# Antibody Fv replacements against a bacterial 2Fe-2S ferredoxin

Target, a bacterial 2Fe-2S ferredoxin: MPKMTFIYPDGKRQEVEAPLGQSILEIARANDVPIEGACDGSLSCSTCHVIVEPGYYELLDPAAEDEEDMLDLAIGVTKTSRLGCQVRMTEGLDGLTVTLSEETADFYKG

Starting Fv, numbered sequentially along each chain: VH: QVQLVQSGAEVKKPGASVKVSCKAFGYTFTSKALHWVRQAPGQGLEWVGWINPKSGRTRYAQKFQGRVTMTRDTSISTAYMELSRLRSDDTAVYYCARESDKDQWPLASWGQGTMVTVSS VL: DIQMTQSPSSVSASVGDRVTIACQASQYIYYMVNWYQQRPGKAPQLLIYKASSLQSGVPSRFSGSGSGTDFTLTINSLQPEDFATYYCQQDYTYSDTFGGGTKLEIK

The two are predicted to dock like this:
């Protein structure tokens, strides 16, 4: 079973089981990780924005143009930002590490 | 062989606008992002912004937000940077630069630079 | 915005010397640092990317190291063509990102 890690804005790390083929958003929801995902993966929002660790970012398929359009609407985007609904677990991504944006974590705290 | 060829030197008065071009050769123009970097005389390098030539999407350094516009014409493999409301401290050499073939962000290929002089 | 603090601002050295140039980021940026060489009157040229990876065609006397916030460029056995200005650059975010430069002069 592959695993992945969510890093919270306060530095808390949460390692979870990450079944092959599930998106980061699906994995987060299964483990009560506070990602909004308002459009439920339909690429009509940016509320599942995560920041991918650069080493793992290089292993991802490039973001599609419509994902890049949605990322332009996200707050706190870096060059390794992705939408969590668009990244799916593979064997090669075992240990995948992402950071929750400050906006995402605040939503679930509030 | 990747080559970026920029338009010639410009002399402008304060308050005017300048548009610098960067024509790309030797690769598929839409396959790699282009960046603009400037260098005032005797000074260091300063990032201005970035354009994705496929989508036309841009990001600008905060300092230039509202004054810079980056565009491209994919039919002639040419990117443009327009800077408005010019001030004397905009005097600089303006470079276009392309991201590396191997990696997304490092600036592996540079144009020759375009001197823009802003003086009254 | 991420500040890249580069030191020293200038250094005098002789052919054959070893020179080390430092760059410090104001926040954690993993290995997202590139190094450029600029000869007088010329455009910059990429030397090192991802902190330590050598760009194609760059001599092996150039090396980069570091991660997190502290990065170095080392030039072993200086050659006459190495007298230039060197810049670090972070490319983790979309902000103004270059260090102030280090001018390497012949002693």
């Amino acid at each position: 079973m592959p695993k992945m890690t969510f890093i919270y804005p306060d530095g808390k790390r949460q390692e979870v089981e990450a079944p092959l083929g599930q998106s980061i958003l699906e994995i987060a929801r299964a483990n009560d990780v506070p990602i909004e995902g308002a459009c439920d993966g339909s690429l009509s929002c940016s509320t599942c924005h995560v920041i991918v660790e650069p080493g793992y970012y290089e292993l991802l398929d490039p973001a599609a143009e419509d994902e890049e359009d949605m990322l332009d609407l996200a707050i706190g985007v870096t060059k390794t930002s992705r939408l969590g609904c668009q990244v799916r677990m593979t064997e090669g991504l075992d240990g995948l590490t992402v950071t929750l944006s400050e906006e995402t974590a605040d939503f679930y705290k509030g | 062989q990747v080559q970026l060829v920029q338009s010639g030197a410009e002399v402008k008065k304060p308050g005017a606008s300048v548009k610098v071009s960067c024509k790309a050769f030797g690769y598929t123009f839409t396959s790699k992002a282009l960046h603009w970097v400037r260098q005032a005389p005797g000074q260091g390098l300063e990032w201005v912004g970035w354009i994705n030539p496929k989508s036309g999407r841009t990001r600008y350094a905060q300092k230039f937000q509202g004054r810079v516009t980056m565009t491209r014409d994919t039919s002639i493999s040419t990117a443009y940077m327009e800077l408005s409301r010019l001030r004397s401290d905009d005097t600089a050499v303006y470079y276009c630069a392309r991201e590396s073939d191997k990696d997304q962000w490092p600036l592996a290929s540079w144009g020759q630079g375009t001197m823009v002089t802003v003086s009254s | 915005d991420i500040q890249m603090t580069q030191s020293p601002s200038s250094v005098s050295a002789s052919v054959g010397d070893r020179v080390t140039i430092a760059c410090q980021a104001s926040q954690y940026i993993y290995y997202m640092v590139n190094w450029y060489q600029q000869r007088p009157g010329k455009a910059p040229q990429l030397l090192i990317y991802k902190a330590s990876s050598l760009q194609s065609g760059v001599p092996s006397r150039f090396s980069g190291s570091g991660s997190g916030t502290d990065f170095t460029l080392t030039i072993n056995s200086l050659q006459p063509e190495d007298f230039a200005t060197y810049y670090c650059q972070q490319d983790y975010t979309y902000s103004d990102t270059f260090g102030g430069g280090t001018k390497l002069e012949i002693k």

All structures and binding outcomes here are computational predictions, and none has been measured.

## Heavy-chain Gln104Ile and Trp105Asp, light-chain Tyr92Asp

The starting Fv is the first reference. In its CDR-H3, Gln104 grazes target Tyr57, and Trp105 rests against target Tyr57, Lys79 and Thr80. Light-chain Tyr92, in CDR-L3, lies on target Thr78 and shares a backbone hydrogen bond with Lys79.

The mutant is predicted to impair binding and has no reliable bound arrangement. Trading two aromatic rings for aspartates probably costs packing, though the replacements cannot be judged separately.

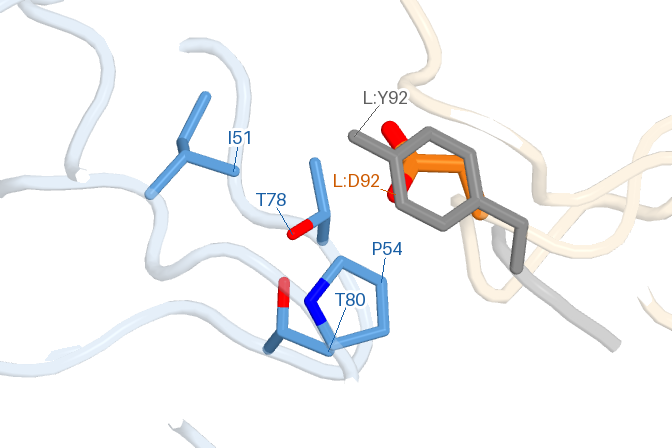
Light-chain Tyr92Asp near target Pro54, Thr78 and Thr80, with the old side chain gray, the new one orange and target residues blue. The close-ups each come from a single predicted structure, whose polar contacts are dashed; a bond that most other predictions lack is treated as absent in the text.

## Light-chain Asp91Arg

Asp91 in CDR-L3 sits against target Lys79 and hydrogen-bonds to it through its own backbone. Arginine is predicted to impair binding severely, leaving the Fv's placement uncertain. A long, positive side chain may crowd and repel the lysine.

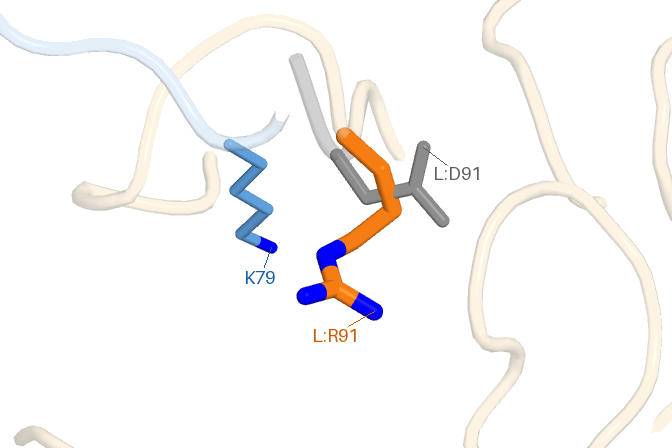
Light-chain Asp91Arg beside target Lys79, overlaid on the reference complex.

## Heavy-chain Gln104Leu

Gln104 in CDR-H3 only brushes target Tyr57. This replacement is predicted to improve binding, and the mutant becomes the reference. Leucine packs against target Tyr57 and Glu58, while light-chain Tyr94 gains contact with target Val77. A nonpolar side chain likely fits the tyrosine ring and the glutamate's methylene groups better than an amide does.

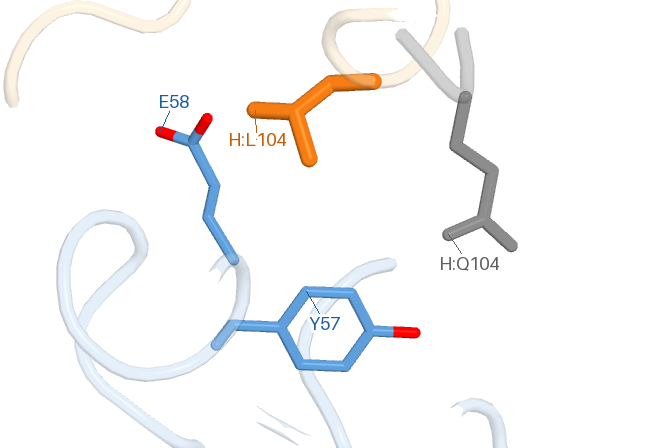
Heavy-chain Gln104Leu with target Tyr57 and Glu58.

## Heavy-chain Arg59Val

Arg59 in CDR-H2 forms a salt bridge with Asp72, on an acidic target helix. Valine is predicted to impair binding greatly. It makes no lasting target contact, and heavy-chain Leu104 loses its packing against target Glu58. The missing charge pair is the likely cause.

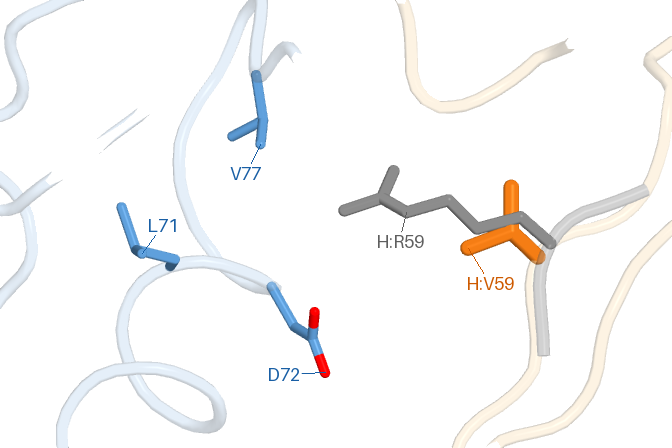
Heavy-chain Arg59Val with target Leu71, Asp72 and Val77.

## Heavy-chain Arg57Lys, light-chain Asp91Arg and Tyr94His

Arg57 in CDR-H2 forms salt bridges with target Glu68, Asp69 and Asp72. In the reference's CDR-L3, Asp91 just reaches target Lys79, and Tyr94 covers target Val77, Thr78 and Lys79.

Together the replacements are predicted to impair binding sharply, and no dependable complex emerges. Asp91Arg is damaging alone and may be enough to explain this.

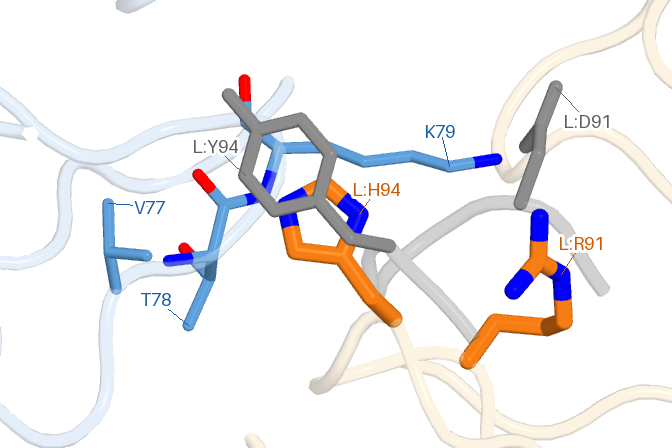
Light-chain Tyr94His and Asp91Arg with target Val77, Thr78 and Lys79.

## Heavy-chain Ser55Tyr, light-chain Lys50Gln and Thr93Ser

Ser55 in CDR-H2 skims target Glu65, Lys50 in CDR-L2 forms a salt bridge with target Glu58, and Thr93 in CDR-L3 grazes target Lys79. Predicted binding is about the same, so the reference stays.

Heavy-chain Tyr55 packs against Glu65, light-chain Gln50 hydrogen-bonds to Glu58, and light-chain Ser93 makes only faint contacts. Hydrogen bonds from CDR-L1 rearrange, and heavy-chain Asp103 no longer sits near the like charge of target Glu58. These gains and losses may cancel.

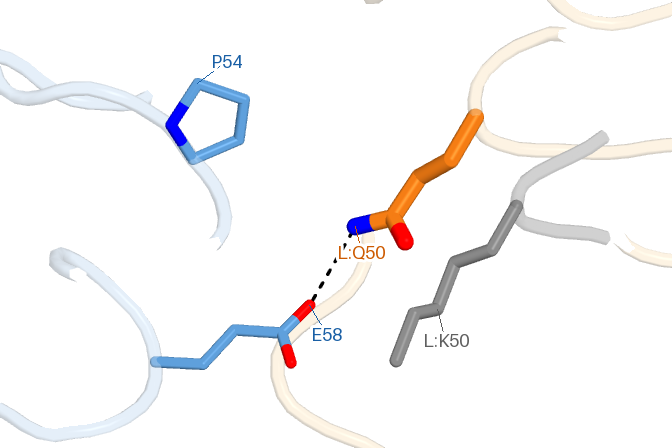
Light-chain Lys50Gln with target Pro54 and Glu58.

## Light-chain Tyr30Arg

Tyr30 in CDR-L1 lies against target Glu53 and Pro54. Arginine here is predicted to impair binding severely, and its contacts cannot be assigned. Despite the nearby glutamate, the position seems to need nonpolar contact with the proline more than a complementary charge.

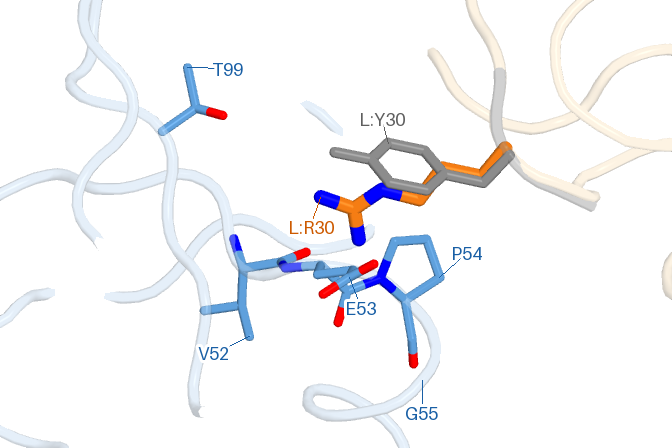
Light-chain Tyr30Arg near target Glu53, Pro54 and Thr99, overlaid on the reference complex.

## Heavy-chain Ala33Arg and Leu104Tyr, light-chain Tyr31Asp

Ala33 in CDR-H1 has no stable target contact, while heavy-chain Leu104 rests on target Tyr57 and Glu58. Tyr31 in CDR-L1 packs against target Pro54 and Gly55, hydrogen-bonding to their backbones and to Glu58.

This mutant is predicted to impair binding. Heavy-chain Arg33 lands near the like charge of target Lys79, heavy-chain Tyr104 only brushes the target, and light-chain Asp31 disengages. Heavy-chain Trp105 also loses target Tyr57 and Thr80. Both repulsion and lost packing probably contribute.

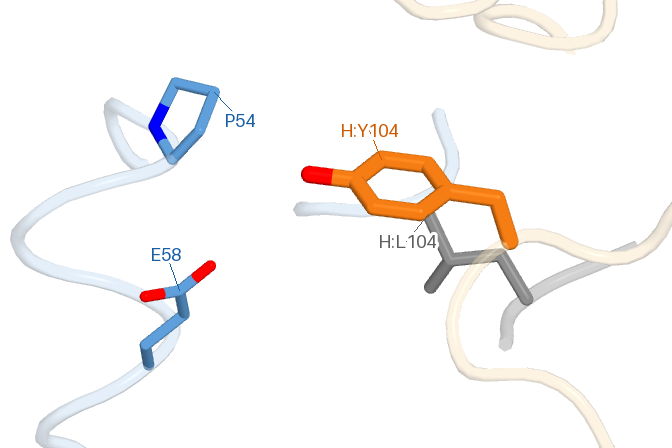
Heavy-chain Leu104Tyr near target Pro54 and Glu58, with the reference Fv overlaid on the mutant complex.

## Light-chain Tyr94Phe

Tyr94 in CDR-L3 covers the target loop at Val77, Thr78 and Lys79. Removing its hydroxyl leaves predicted binding essentially unchanged, and the replacement is not kept. Phenylalanine touches the same residues, suggesting that the hydroxyl adds little.

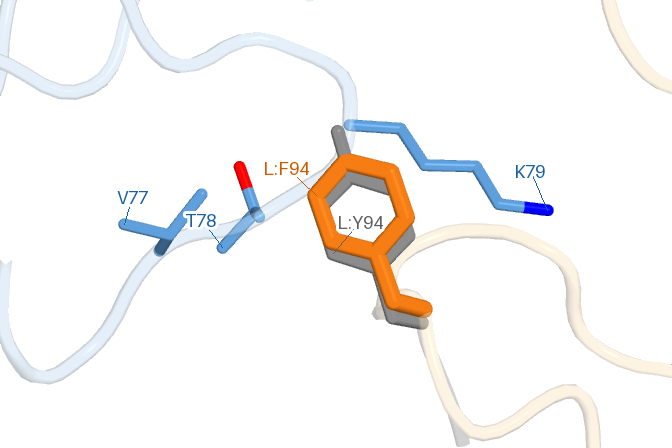
Light-chain Tyr94Phe with target Val77, Thr78 and Lys79.

## Heavy-chain Arg59Ile, light-chain Tyr30Ile and Tyr31Phe

Heavy-chain Arg59 pairs with target Asp72. Both light-chain tyrosines lie on target Pro54, and Tyr31 also hydrogen-bonds to target Glu58 and nearby backbone.

The combination is predicted to impair binding greatly, with no trustworthy bound structure. As with Arg59Val, losing the salt bridge could suffice, so the effect of the light-chain replacements is unclear.

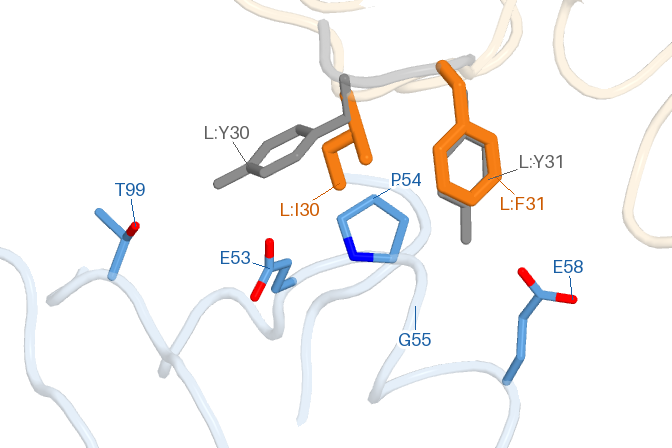
Light-chain Tyr31Phe and Tyr30Ile near target Glu53, Pro54, Gly55 and Glu58, overlaid on the reference complex.

## Heavy-chain Arg57Ser

Arg57 reaches from CDR-H2 to target Glu68, Asp69 and Asp72. Shortening it to serine is predicted to impair binding sharply. Serine touches and hydrogen-bonds to Asp72, but the salt bridges are gone. A small neutral group apparently cannot stand in for a positive charge among clustered carboxylates.

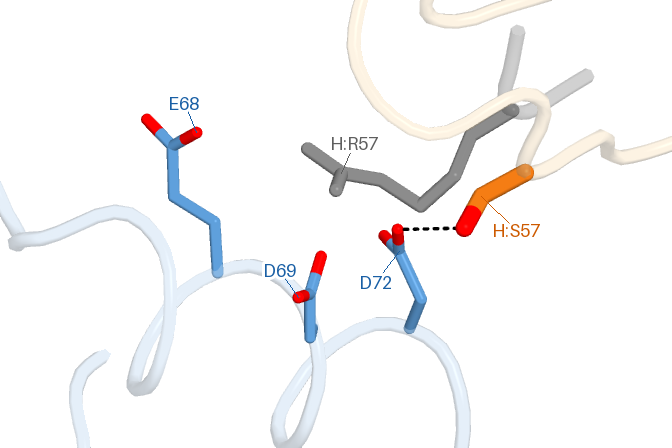
Heavy-chain Arg57Ser with target Glu68, Asp69 and Asp72.

## Heavy-chain Arg57Lys, light-chain Tyr30His and Tyr92Asp

Heavy-chain Arg57 engages the acidic helix, light-chain Tyr30 covers target Glu53 and Pro54, and light-chain Tyr92 meets target Thr78 and Lys79.

Replacing all three is predicted to impair binding severely, and the Fv cannot be placed reliably. Lysine keeps the charge but lacks arginine's broad hydrogen-bonding group, and both tyrosine sites become more polar. Any of these changes could matter.

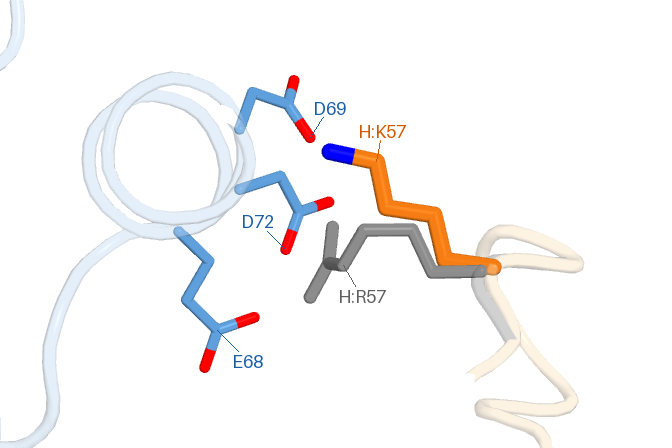
Heavy-chain Arg57Lys near target Glu68, Asp69 and Asp72, overlaid on the reference complex.

## Light-chain Tyr94Arg

Tyr94 in CDR-L3 packs along target Val77, Thr78 and Lys79. Arginine is predicted to improve binding and joins heavy-chain Leu104 in the reference.

It preserves that packing, hydrogen-bonds to the backbone of target Thr78 and forms salt bridges with target Glu68 and Asp72, although light-chain Tyr31 loses its hydrogen bond to target Pro54. The arginine's aliphatic stem likely does the ring's job while its charged tip reaches the acidic helix.

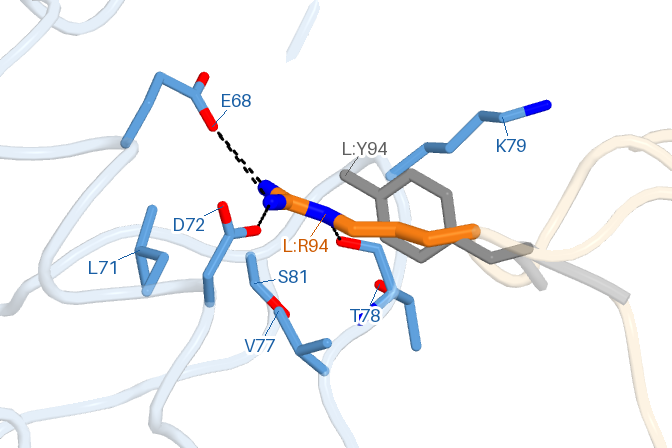
Light-chain Tyr94Arg with target Glu68, Asp72, Val77, Thr78 and Lys79.

## Light-chain Tyr30Leu

Tyr30 in CDR-L1 contacts target Glu53 and Pro54. With leucine, predicted binding holds roughly steady, and the reference is unchanged. Leucine keeps the Pro54 contact, while light-chain Tyr31 shifts its hydrogen bonding from target Gly55 and Glu58 to Glu53. Set beside Tyr30Arg, this suggests that nonpolar packing matters here more than the ring itself.

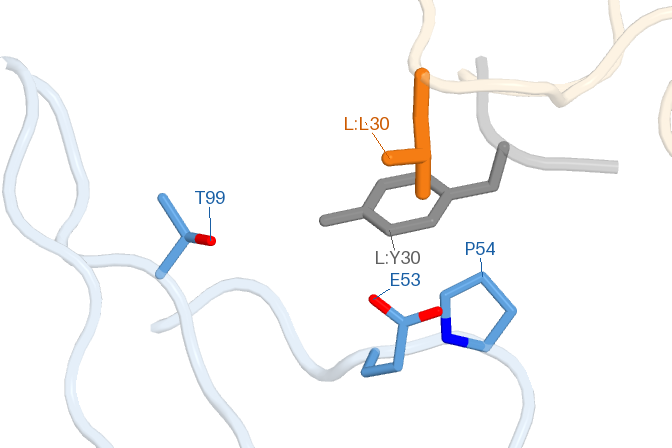
Light-chain Tyr30Leu with target Glu53, Pro54 and Thr99.

## Light-chain Gln55His

Gln55 in CDR-L2 has no persistent target contact. The replacement is predicted to make little difference to binding, so the reference stands. Light-chain Thr93 gains a backbone hydrogen bond to target Lys79, but the histidine stays off the interface, which probably explains the tolerance.

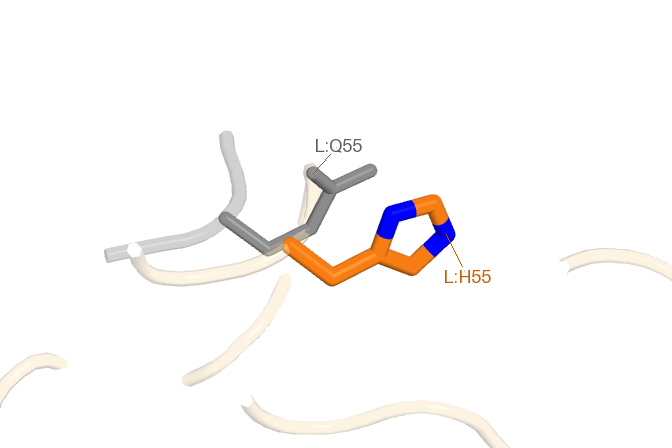
Light-chain Gln55His, with no target residue near enough to draw.

## Heavy-chain Trp105Phe, light-chain Tyr30Leu and Gln55His

Heavy-chain Trp105 sits against target Tyr57, Lys79 and Thr80. Light-chain Tyr30 touches target Glu53 and Pro54, and light-chain Gln55 is off the interface. This mutant is predicted to improve binding, and all three replacements enter the reference.

Phenylalanine keeps the tryptophan's partners, and leucine keeps Pro54. Heavy-chain Arg59 gains a salt bridge to target Glu68, and light-chain Tyr31 again switches to target Glu53. Each light-chain replacement is neutral alone, so the smaller ring may fit better, but Trp105Phe is not tested by itself and the gain could depend on the combination.

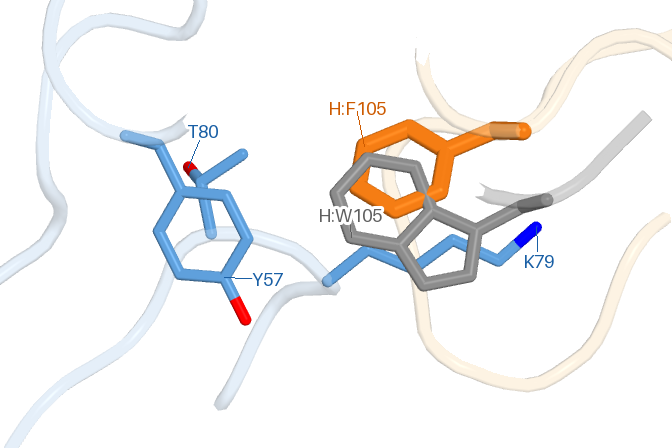
Heavy-chain Trp105Phe with target Tyr57, Lys79 and Thr80.

## Heavy-chain Phe105Tyr, light-chain Arg94Ile and Asp96Trp

Heavy-chain Phe105 rests on target Tyr57, Lys79 and Thr80. In CDR-L3, Arg94 links the target's acidic helix and Val77–Lys79 loop, and Asp96 forms a salt bridge with target Lys79.

These replacements are predicted to impair binding greatly, and the bound geometry is unresolved. Removing two charged partners while adding bulk around Lys79 is a plausible cause, though no single replacement can be blamed.

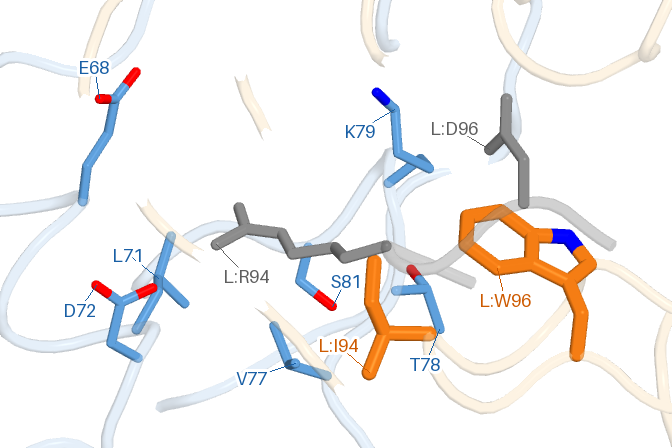
Light-chain Arg94Ile and Asp96Trp with target Glu68, Asp72, Val77, Thr78 and Lys79.

## The final design and what the predictions favor

The best design carries heavy-chain Gln104Leu and Trp105Phe with light-chain Tyr30Leu, Gln55His and Tyr94Arg. Together they are predicted to improve binding greatly over the start, with a confidently modelled interface.

Final Fv: VH: QVQLVQSGAEVKKPGASVKVSCKAFGYTFTSKALHWVRQAPGQGLEWVGWINPKSGRTRYAQKFQGRVTMTRDTSISTAYMELSRLRSDDTAVYYCARESDKDLFPLASWGQGTMVTVSS VL: DIQMTQSPSSVSASVGDRVTIACQASQYILYMVNWYQQRPGKAPQLLIYKASSLHSGVPSRFSGSGSGTDFTLTINSLQPEDFATYYCQQDYTRSDTFGGGTKLEIK

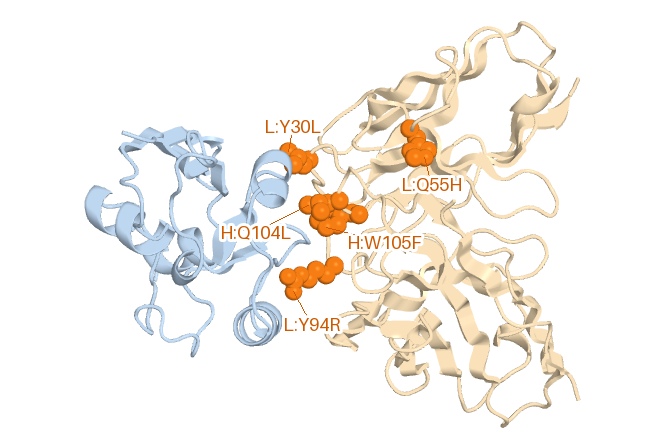
The final complex, with the target pale blue, the Fv pale orange and side chains that differ from the start as orange spheres.

The predictions favor arginines at heavy-chain 57 and 59 and light-chain 94, facing the target helix that carries Glu68, Asp69 and Asp72. Near target Tyr57 they favor hydrophobic side chains, with leucine at heavy-chain 104 and an aromatic ring, here phenylalanine, at 105. Target Pro54 suits tyrosine or leucine at light-chain 30, alongside light-chain Tyr31. Around target Thr78 and Lys79, the best design retains light-chain Asp91, Tyr92 and Asp96.

The predictions disfavor short neutral residues at heavy-chain 57 and 59, and combinations that put aspartate in place of interface aromatics. They also argue against adding positive charge indiscriminately: arginine suits positions that reach the acidic helix, but not light-chain 91 beside target Lys79 or light-chain 30 against target Pro54.